The target is the bacterial co-chaperonin GroES: MKLVPLSDRVVLKQCEAEETTKSGIILTSSAQEKPQEAEVIAVGPGGMVDGKEVTMQVKTGQKVIYSKYAGTEVKLDGEEYIIVRQSDILAVVE

The starting design is a 71-residue minibinder: SPPNPPISPAATRLFERLLRRRFPEVRRVEIIAYMEDGYRFLVEAELDDGRTVAARGDLRRRSVEVLAVRN

Co-folded model of the target and the binder:
């Protein structure tokens, strides 16, 4: 089953979670926030959003870092997806 | 009904009506994604106080399921 985003929306699937140490503590004090890395599964067509033309810059298959507080999480057929606006994508990692 | 309607004003109005039963303060509803089966949708609603409701809509069941409310 395929999920089709509209407008400036992008469907993400979170990448495999990094292993947590057996103690449950993220190693060293450098792990302040968990990175929100995901793969782009589908990209909306862009177009007019709030009176402005949006051109989609991301592509299916890319890996991205996104703002974790902006996404809409959804579970479909046992798979978890996250739907964000393109403006919530912070960086393309490849 | 046709498979994969990309945007349907009737579907939007149905989900808005259903969401207003739980959130009377819904100001705006948007279908943000659909499934290729043509009857299941992801919906966001904006409330008058700025909160956002995320829901799953189903045209065959004529229902919405609230997934999250976020500030």
């Amino acid at each position: 089953m395929k999920l089709v985003p509209l407008s400036d929306r992008v469907v993400l699937k979170q990448c495999e979670a990094e292993e947590t140490t057996k103690s449950g503590i993220i190693l060293t004090s450098s792990a302040q926030e968990k990175p929100q890395e995901a793969e782009v599964i589908a990209v909306g067509p862009g177009g007019m959003v709030d009176g402005k033309e949006v051109t989609m810059q991301v592509k299916t298959g890319q890996k991205v870092i996104y703002s974790k507080y902006a996404g809409t999480e959804v579970k479909l057929d046992g798979e978890e997806y996250i739907i964000v606006r393109q403006s919530d994508i912070l960086a393309v990692v490849e | 009904s046709p498979p994969n309607p990309p945007i349907s004003p009737a579907a939007t109005r149905l989900f808005e009506r259903l969401l207003r039963r739980r959130f009377p303060e819904v100001r705006r509803v948007e279908i943000i994604a659909y499934m290729e089966d043509g009857y299941r949708f992801l919906v966001e609603a904006e409330l008058d106080d700025g909160r956002t409701v995320a829901a799953r809509g189903d045209l065959r069941r004529r229902s919405v399921e609230v997934l999250a409310v976020r500030n």

The site combines the target's N-terminal stretch, M1 to S7, with strand residues R9, T72 to L76, I83 and R85, and loop residue D50. The binder's first strand lies along that N-terminal stretch, with backbone hydrogen bonds from I32, Y34 and E36 to target L6, V4 and K2. Binder L42 rests on a hydrophobic patch, while binder E30 and E44 form salt bridges with target R9.

Every structure and every change in binding here comes from a computer model judging predicted interfaces, and none is measured. Each round edits the template, the best design so far. Residues belong to the binder unless marked as the target's.

What happens with E to F at position 44, A to K at position 54 and V to I at position 64, each on a different strand? The combination is predicted to be severely damaging, and the starting design remains the template. In that design, E44 pairs with target R9 and hydrogen-bonds to target T72, A54 grazes the same threonine, and V64 has no lasting contact. Phenylalanine cannot supply those polar bonds, but the variant cannot be placed reliably, so the cause stays open.

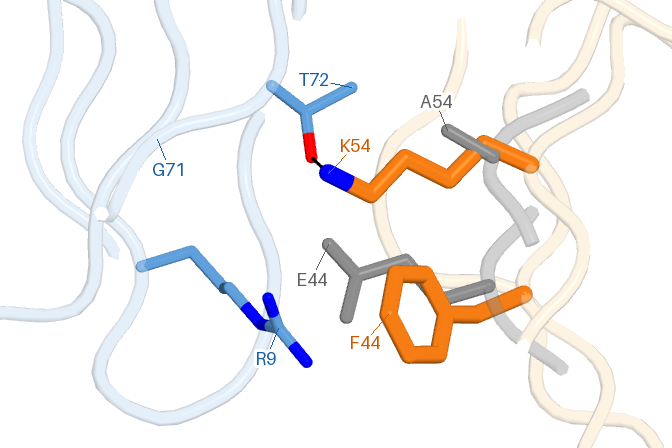
E to F at position 44 and A to K at position 54 near target R9, G71 and T72, with old side chains gray, new ones orange and target residues blue. Throughout, dashed lines are the polar contacts of just the one model drawn; the text goes by what most predictions agree on, which may be fewer bonds.

How about T to R at position 12, in the helix, with T to S at position 52, on the third strand? This pair comes out ahead in the prediction and becomes the template. Neither position holds a steady contact before or after. Elsewhere, M35 gains packing against target L3 and A54 against target T72, so the benefit may be indirect, and neither edit can claim it alone.

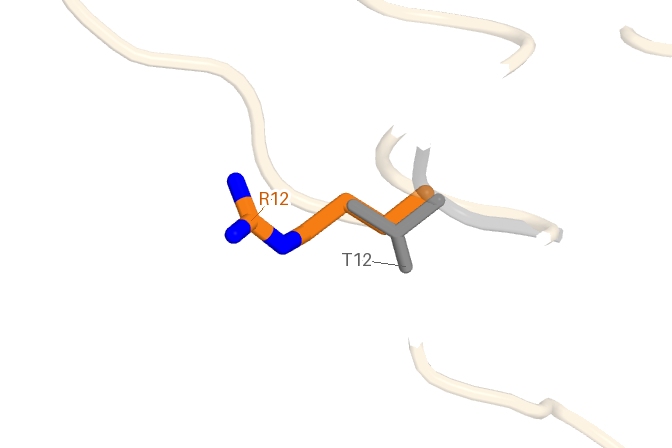
T to R at position 12, with no target residue near enough to draw.

What follows from P to E at position 5, in a loop, with E to F at position 44 and A to L at position 54? They are predicted to weaken binding and are dropped. Position 5 stays clear of the target, and L54 extends its packing from target T72 to V74. F44, however, gives up the salt bridge to target R9 and only brushes T72, a loss the extra packing may not cover.

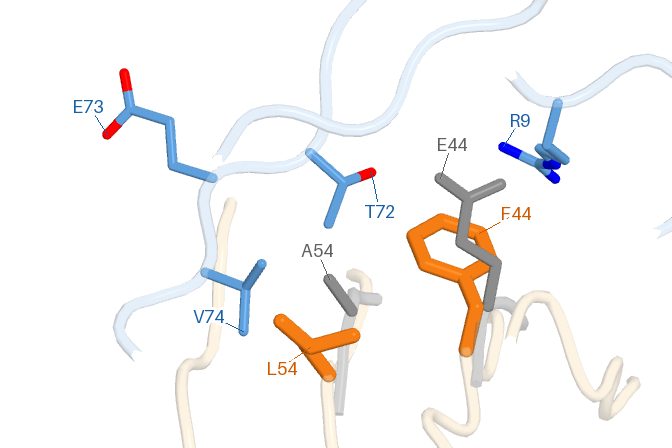
A to L at position 54 and E to F at position 44 beside target R9, T72, E73 and V74.

What about E to S at position 44 by itself? It is predicted to be harmful, and the template stands. Short, neutral serine loses the bridge to target R9 and hardly meets target T72. With no bulk added, the missing charge pair is a likely cause.

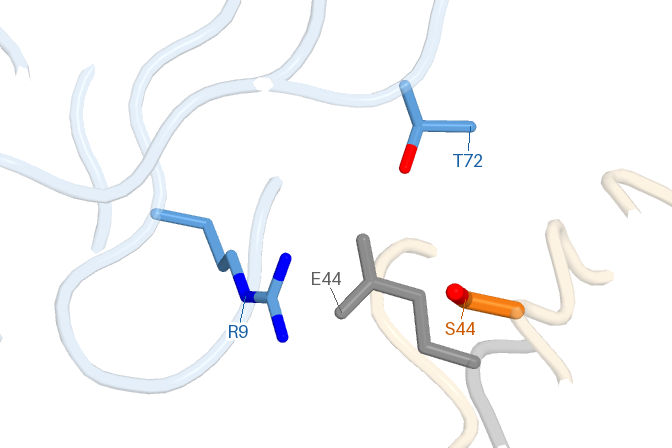
E to S at position 44 near target R9 and T72.

How does R to A at position 70, on the fourth strand, fare? It comes out behind in the prediction and is set aside. Arginine's long side chain donates a hydrogen bond to the backbone of target G71. Alanine has neither the reach nor the donor, which plausibly explains the decline.

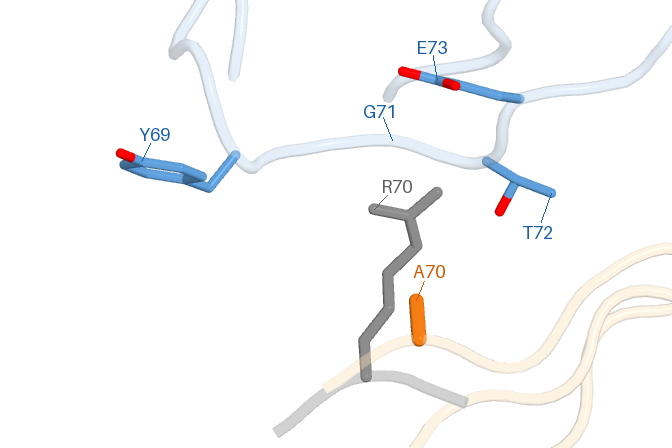
R to A at position 70 near target Y69, G71, T72 and E73.

And Y to M at position 34, on the first strand? The edit is predicted to be damaging, so tyrosine stays. Methionine keeps the backbone bond and packing with target V4 but loses target L6. A broad ring probably covers both of these hydrophobic residues better than a thin, flexible chain does.

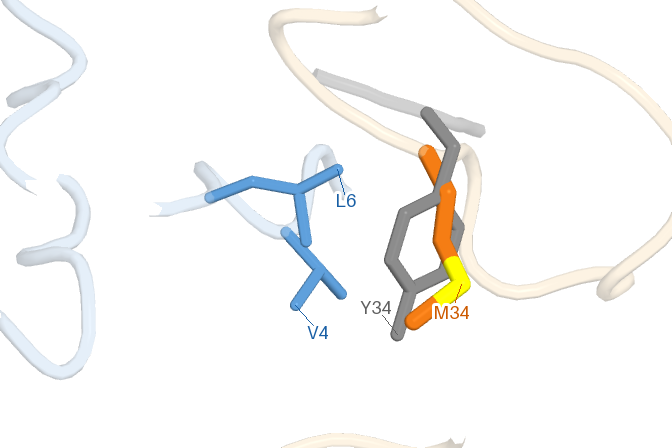
Y to M at position 34 beside target V4 and L6.

What does I to F at position 7, in the N-terminal loop, do? It is predicted to strengthen binding and joins the template. Isoleucine by now only skims target L6, whereas phenylalanine packs against it. The larger side chain presumably buries more of that leucine.

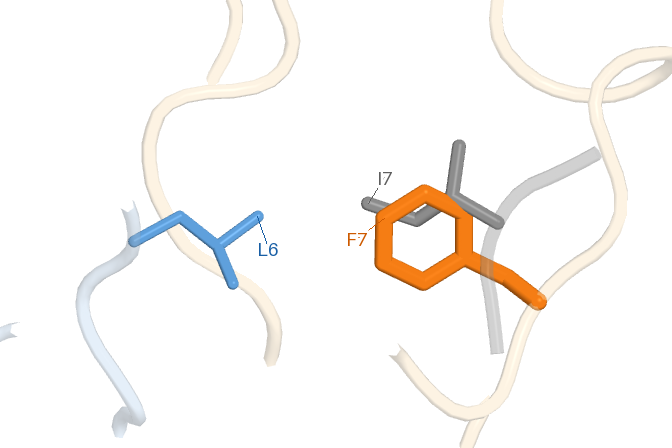
I to F at position 7 beside target L6.

Where do E to D at position 36, E to Q at position 44 and L to S at position 67 lead? The set comes out far behind in the prediction and is discarded. The shorter D36 keeps its backbone bond to target K2 but trades packing on target V4 for M1. Q44 reduces the salt bridge with target R9 to a neutral hydrogen bond, and S67, on the fourth strand, lets go of target V74. Any of these could contribute.

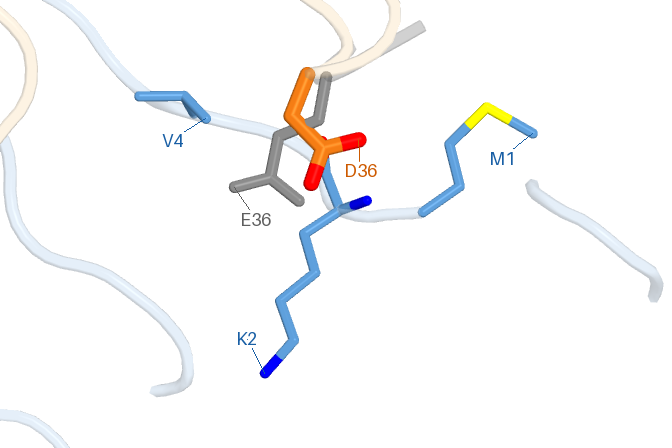
E to D at position 36 near target M1, K2 and V4.

What of L to Y at position 42, on the second strand, with A to V at position 54? The pair is predicted to be harmful and is not kept. Y42 still packs against target L3, V74 and I83, and V54 against target T72. Nearby, though, R40 loses a salt bridge to target D77, R56 a hydrogen bond to target K75, and L67 its packing on target V74. The added bulk may be holding the neighbours away.

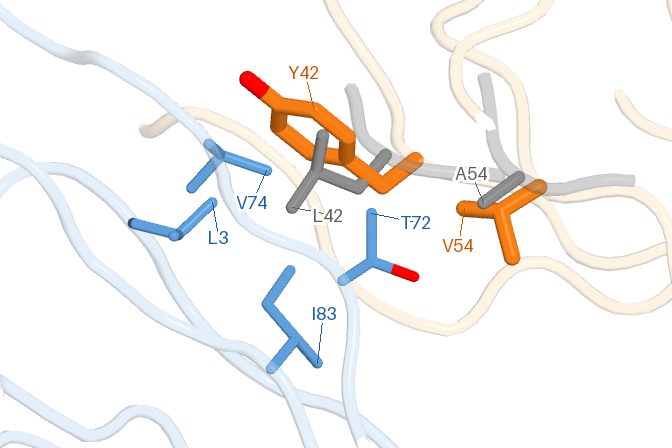
L to Y at position 42 and A to V at position 54 among target L3, T72, V74 and I83.

What does E to F at position 44 do on its own? It is predicted to weaken binding greatly, leaving the template unchanged. The salt bridge goes, and the ring scarcely touches target R9 and T72. In this pose, phenylalanine seems to find no hydrophobic partner to repay the lost charge pair.

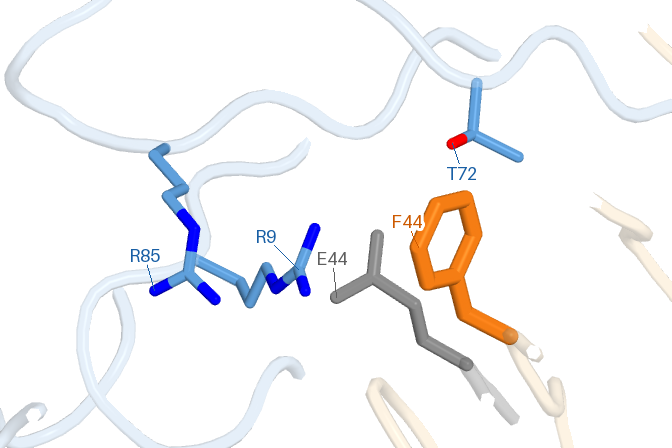
E to F at position 44 near target R9, T72 and R85.

What comes of I to L at position 32, A to N at position 33 and L to V at position 42? Together they are predicted to be highly damaging, and none is kept. In the template, I32 bonds to the backbone of target L6, A33 packs on target L3, and L42 covers target L3, V74 and I83. A polar asparagine and a shorter valine could both suit that greasy patch poorly, but there is no trustworthy pose to check this against.

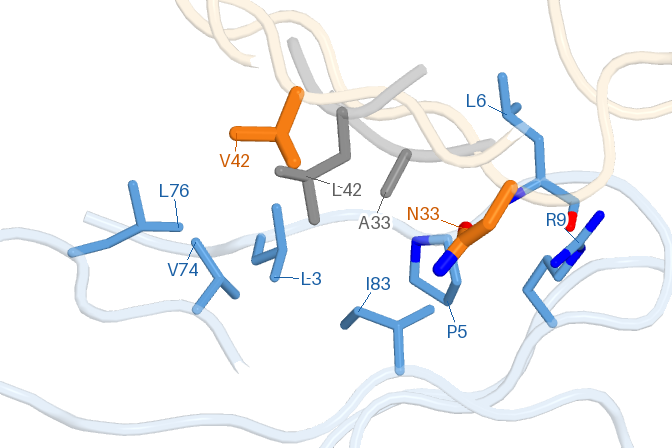
L to V at position 42 and A to N at position 33, overlaid on the template's pose, with target L3, V74, L76 and I83 among the residues drawn.

How does L to H at position 67 turn out? It comes out behind in the prediction, and leucine is retained. Leucine packs on target V74, while the flatter, more polar histidine only glances off target T72, E73 and V74. An aliphatic side chain appears to match that valine better.

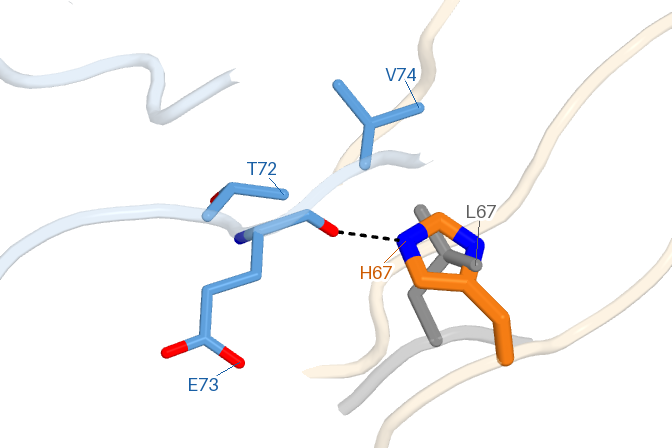
L to H at position 67 beside target T72, E73 and V74.

What about I to F at position 31, E to N at position 36 and L to K at position 67? They are predicted to be very harmful and go no further. F31 nearly loses isoleucine's contact with target L6, N36 holds target K2 but not V4, and K67 leaves target V74. E30 also ends up near target D8, a like charge. The blame cannot be divided among the edits.

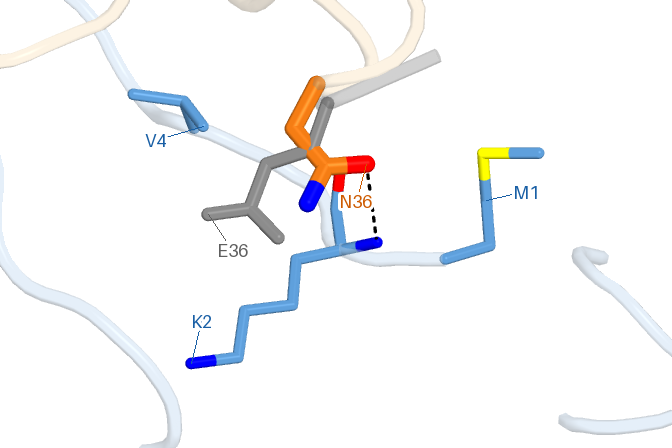
E to N at position 36 near target M1, K2 and V4.

What happens with R to Q at position 40, E to L at position 44 and R to A at position 56? The prediction puts this variant behind, so the template holds. The salt bridges from R40 to target D77 and from E44 to target R9 vanish, as does the bond from R56 to the backbone of target K75. L44 makes only faint contact, so little seems to replace these polar links.

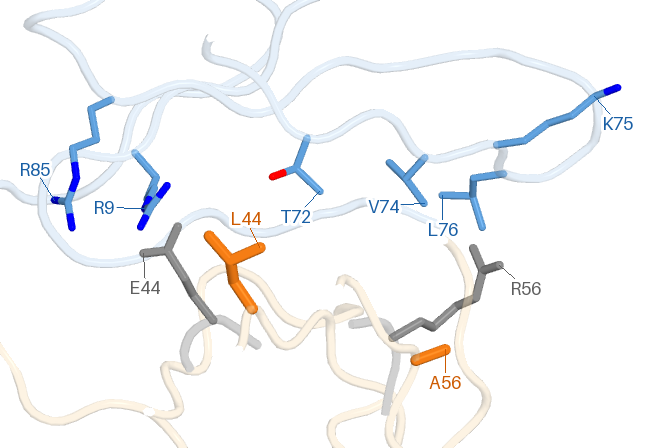
E to L at position 44 and R to A at position 56 near target R9, T72, V74, K75, L76 and R85.

And E to Y at position 30, E to A at position 36 and R to E at position 70? These are predicted to weaken binding sharply and are left out. Y30 forfeits the salt bridge to target R9, and A36 keeps target K2 but loses V4. E70 cannot donate arginine's hydrogen bonds to target G71 and T72. The losses may well add up.

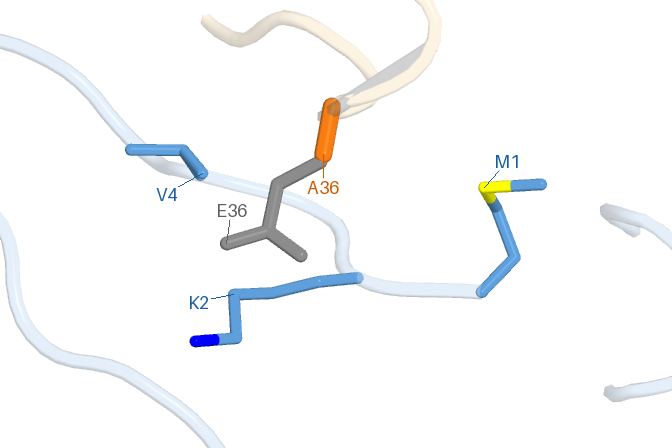
E to A at position 36 near target M1, K2 and V4.

What does I to L at position 32 do alone? It is predicted to be strongly damaging, and isoleucine stays. Leucine keeps the backbone bond to target L6 and packing on target R9, and even adds target T72 and I83. Further along the strand, however, A33, E36 and D37 lose packing on target L3, V4 and M1. Beta-branched isoleucine favors strand geometry and may keep this edge aligned, though the contacts do not fully explain so large a drop.

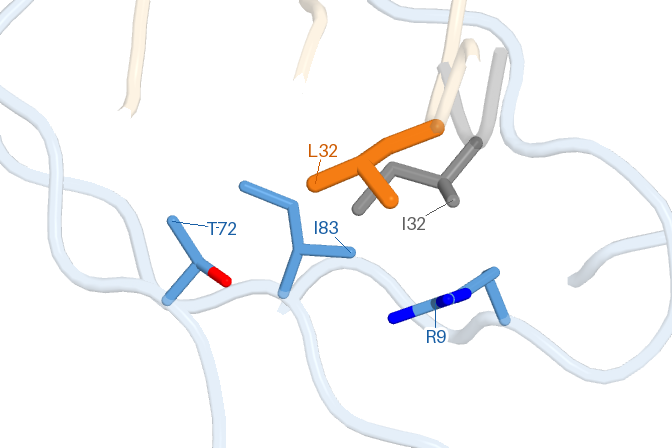
I to L at position 32 beside target R9, T72 and I83.

What results from V to A at position 29, on the first strand, with E to F at position 44 and A to R at position 54? The combination is predicted to be advantageous and becomes the template. The binder shifts on the target. F44 now packs against target L3 and V74, while E46 takes over the salt bridge to target R9. R54 trades packing on target T72 for a bond to the backbone of target K75, A29 remains out of contact, and E36 releases target K2 and V4. The shift apparently gives phenylalanine the hydrophobic partners it lacked alone, but no single edit can be credited.

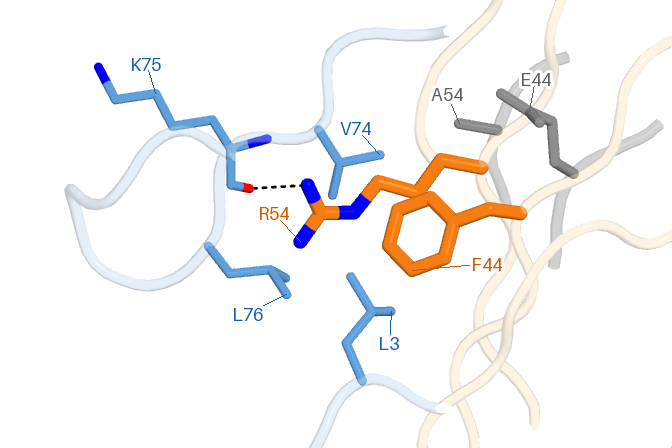
E to F at position 44 and A to R at position 54 near target L3, V74, K75 and L76, with the old binder overlaid on the new pose.

How about D to S at position 37, at the end of the first strand? It comes out far behind in the prediction, so aspartate is kept. D37 has no stable target contact in this template, yet the variant yields no dependable pose. The contacts offer no explanation, although aspartate might support the binder's own turn.

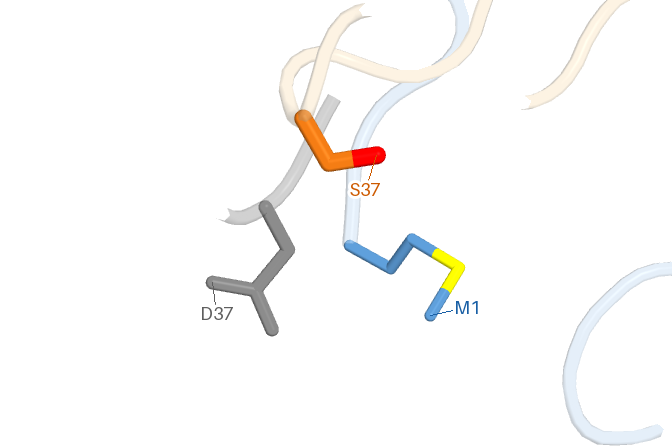
D to S at position 37 near target M1.

What does G to A at position 57, on the third strand, bring? It is predicted to be helpful and is carried forward. Neither residue holds a contact with the target, but R12 gains a hydrogen bond to target S7. Alanine restricts the backbone more than glycine does, so it may steady the fold.

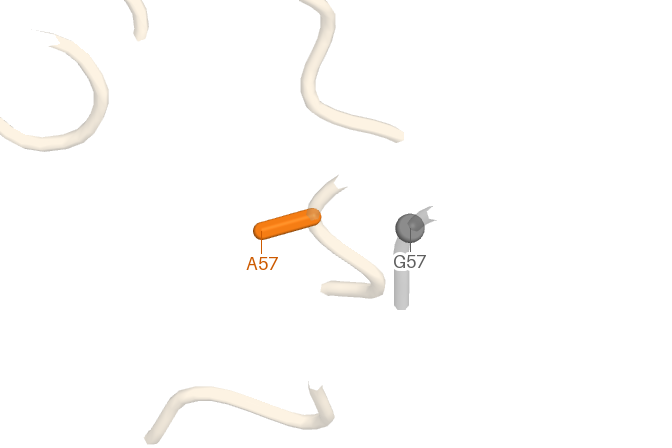
G to A at position 57, with no target residue within drawing range.

That variant is the best overall and comes out far ahead of the start in the prediction, with a confidently modelled interface. It carries F7, R12, A29, S52, F44, R54 and A57: SPPNPPFSPAARRLFERLLRRRFPEVRRAEIIAYMEDGYRFLVFAELDDGRSVRARADLRRRSVEVLAVRN

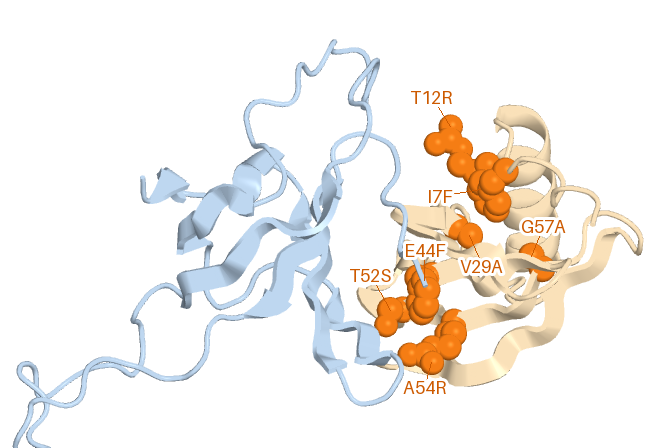
The whole final complex, with the target pale blue, the binder pale orange and side chains that differ from the start as orange spheres.

What, then, does this target want? The predictions favor a strand paired with the backbone of target V4 and L6, with beta-branched isoleucine at position 32 and a broad aromatic at position 34. They favor hydrophobic cover for target L6, here from I31 and Y34, and for target L3, V74 and L76, from A33, M35 and F44. Phenylalanine at position 7 helps when introduced, although it is not among the final contacts.

Around that core, they favor acids facing target R9, at position 30 and at either 44 or 46. Arginines serve the rim in the final model, with positions 12, 28, 54 and 70 reaching target S7, D50, the K75 backbone and E73, respectively.

The predictions argue against removing the acid at position 44 unless another takes its place, and against leucine at 32, methionine at 34, serine at 37, polar residues at 67 and alanine at 70. They also favor judging each side chain in its setting, since phenylalanine at position 44 is costly alone yet belongs to the best design.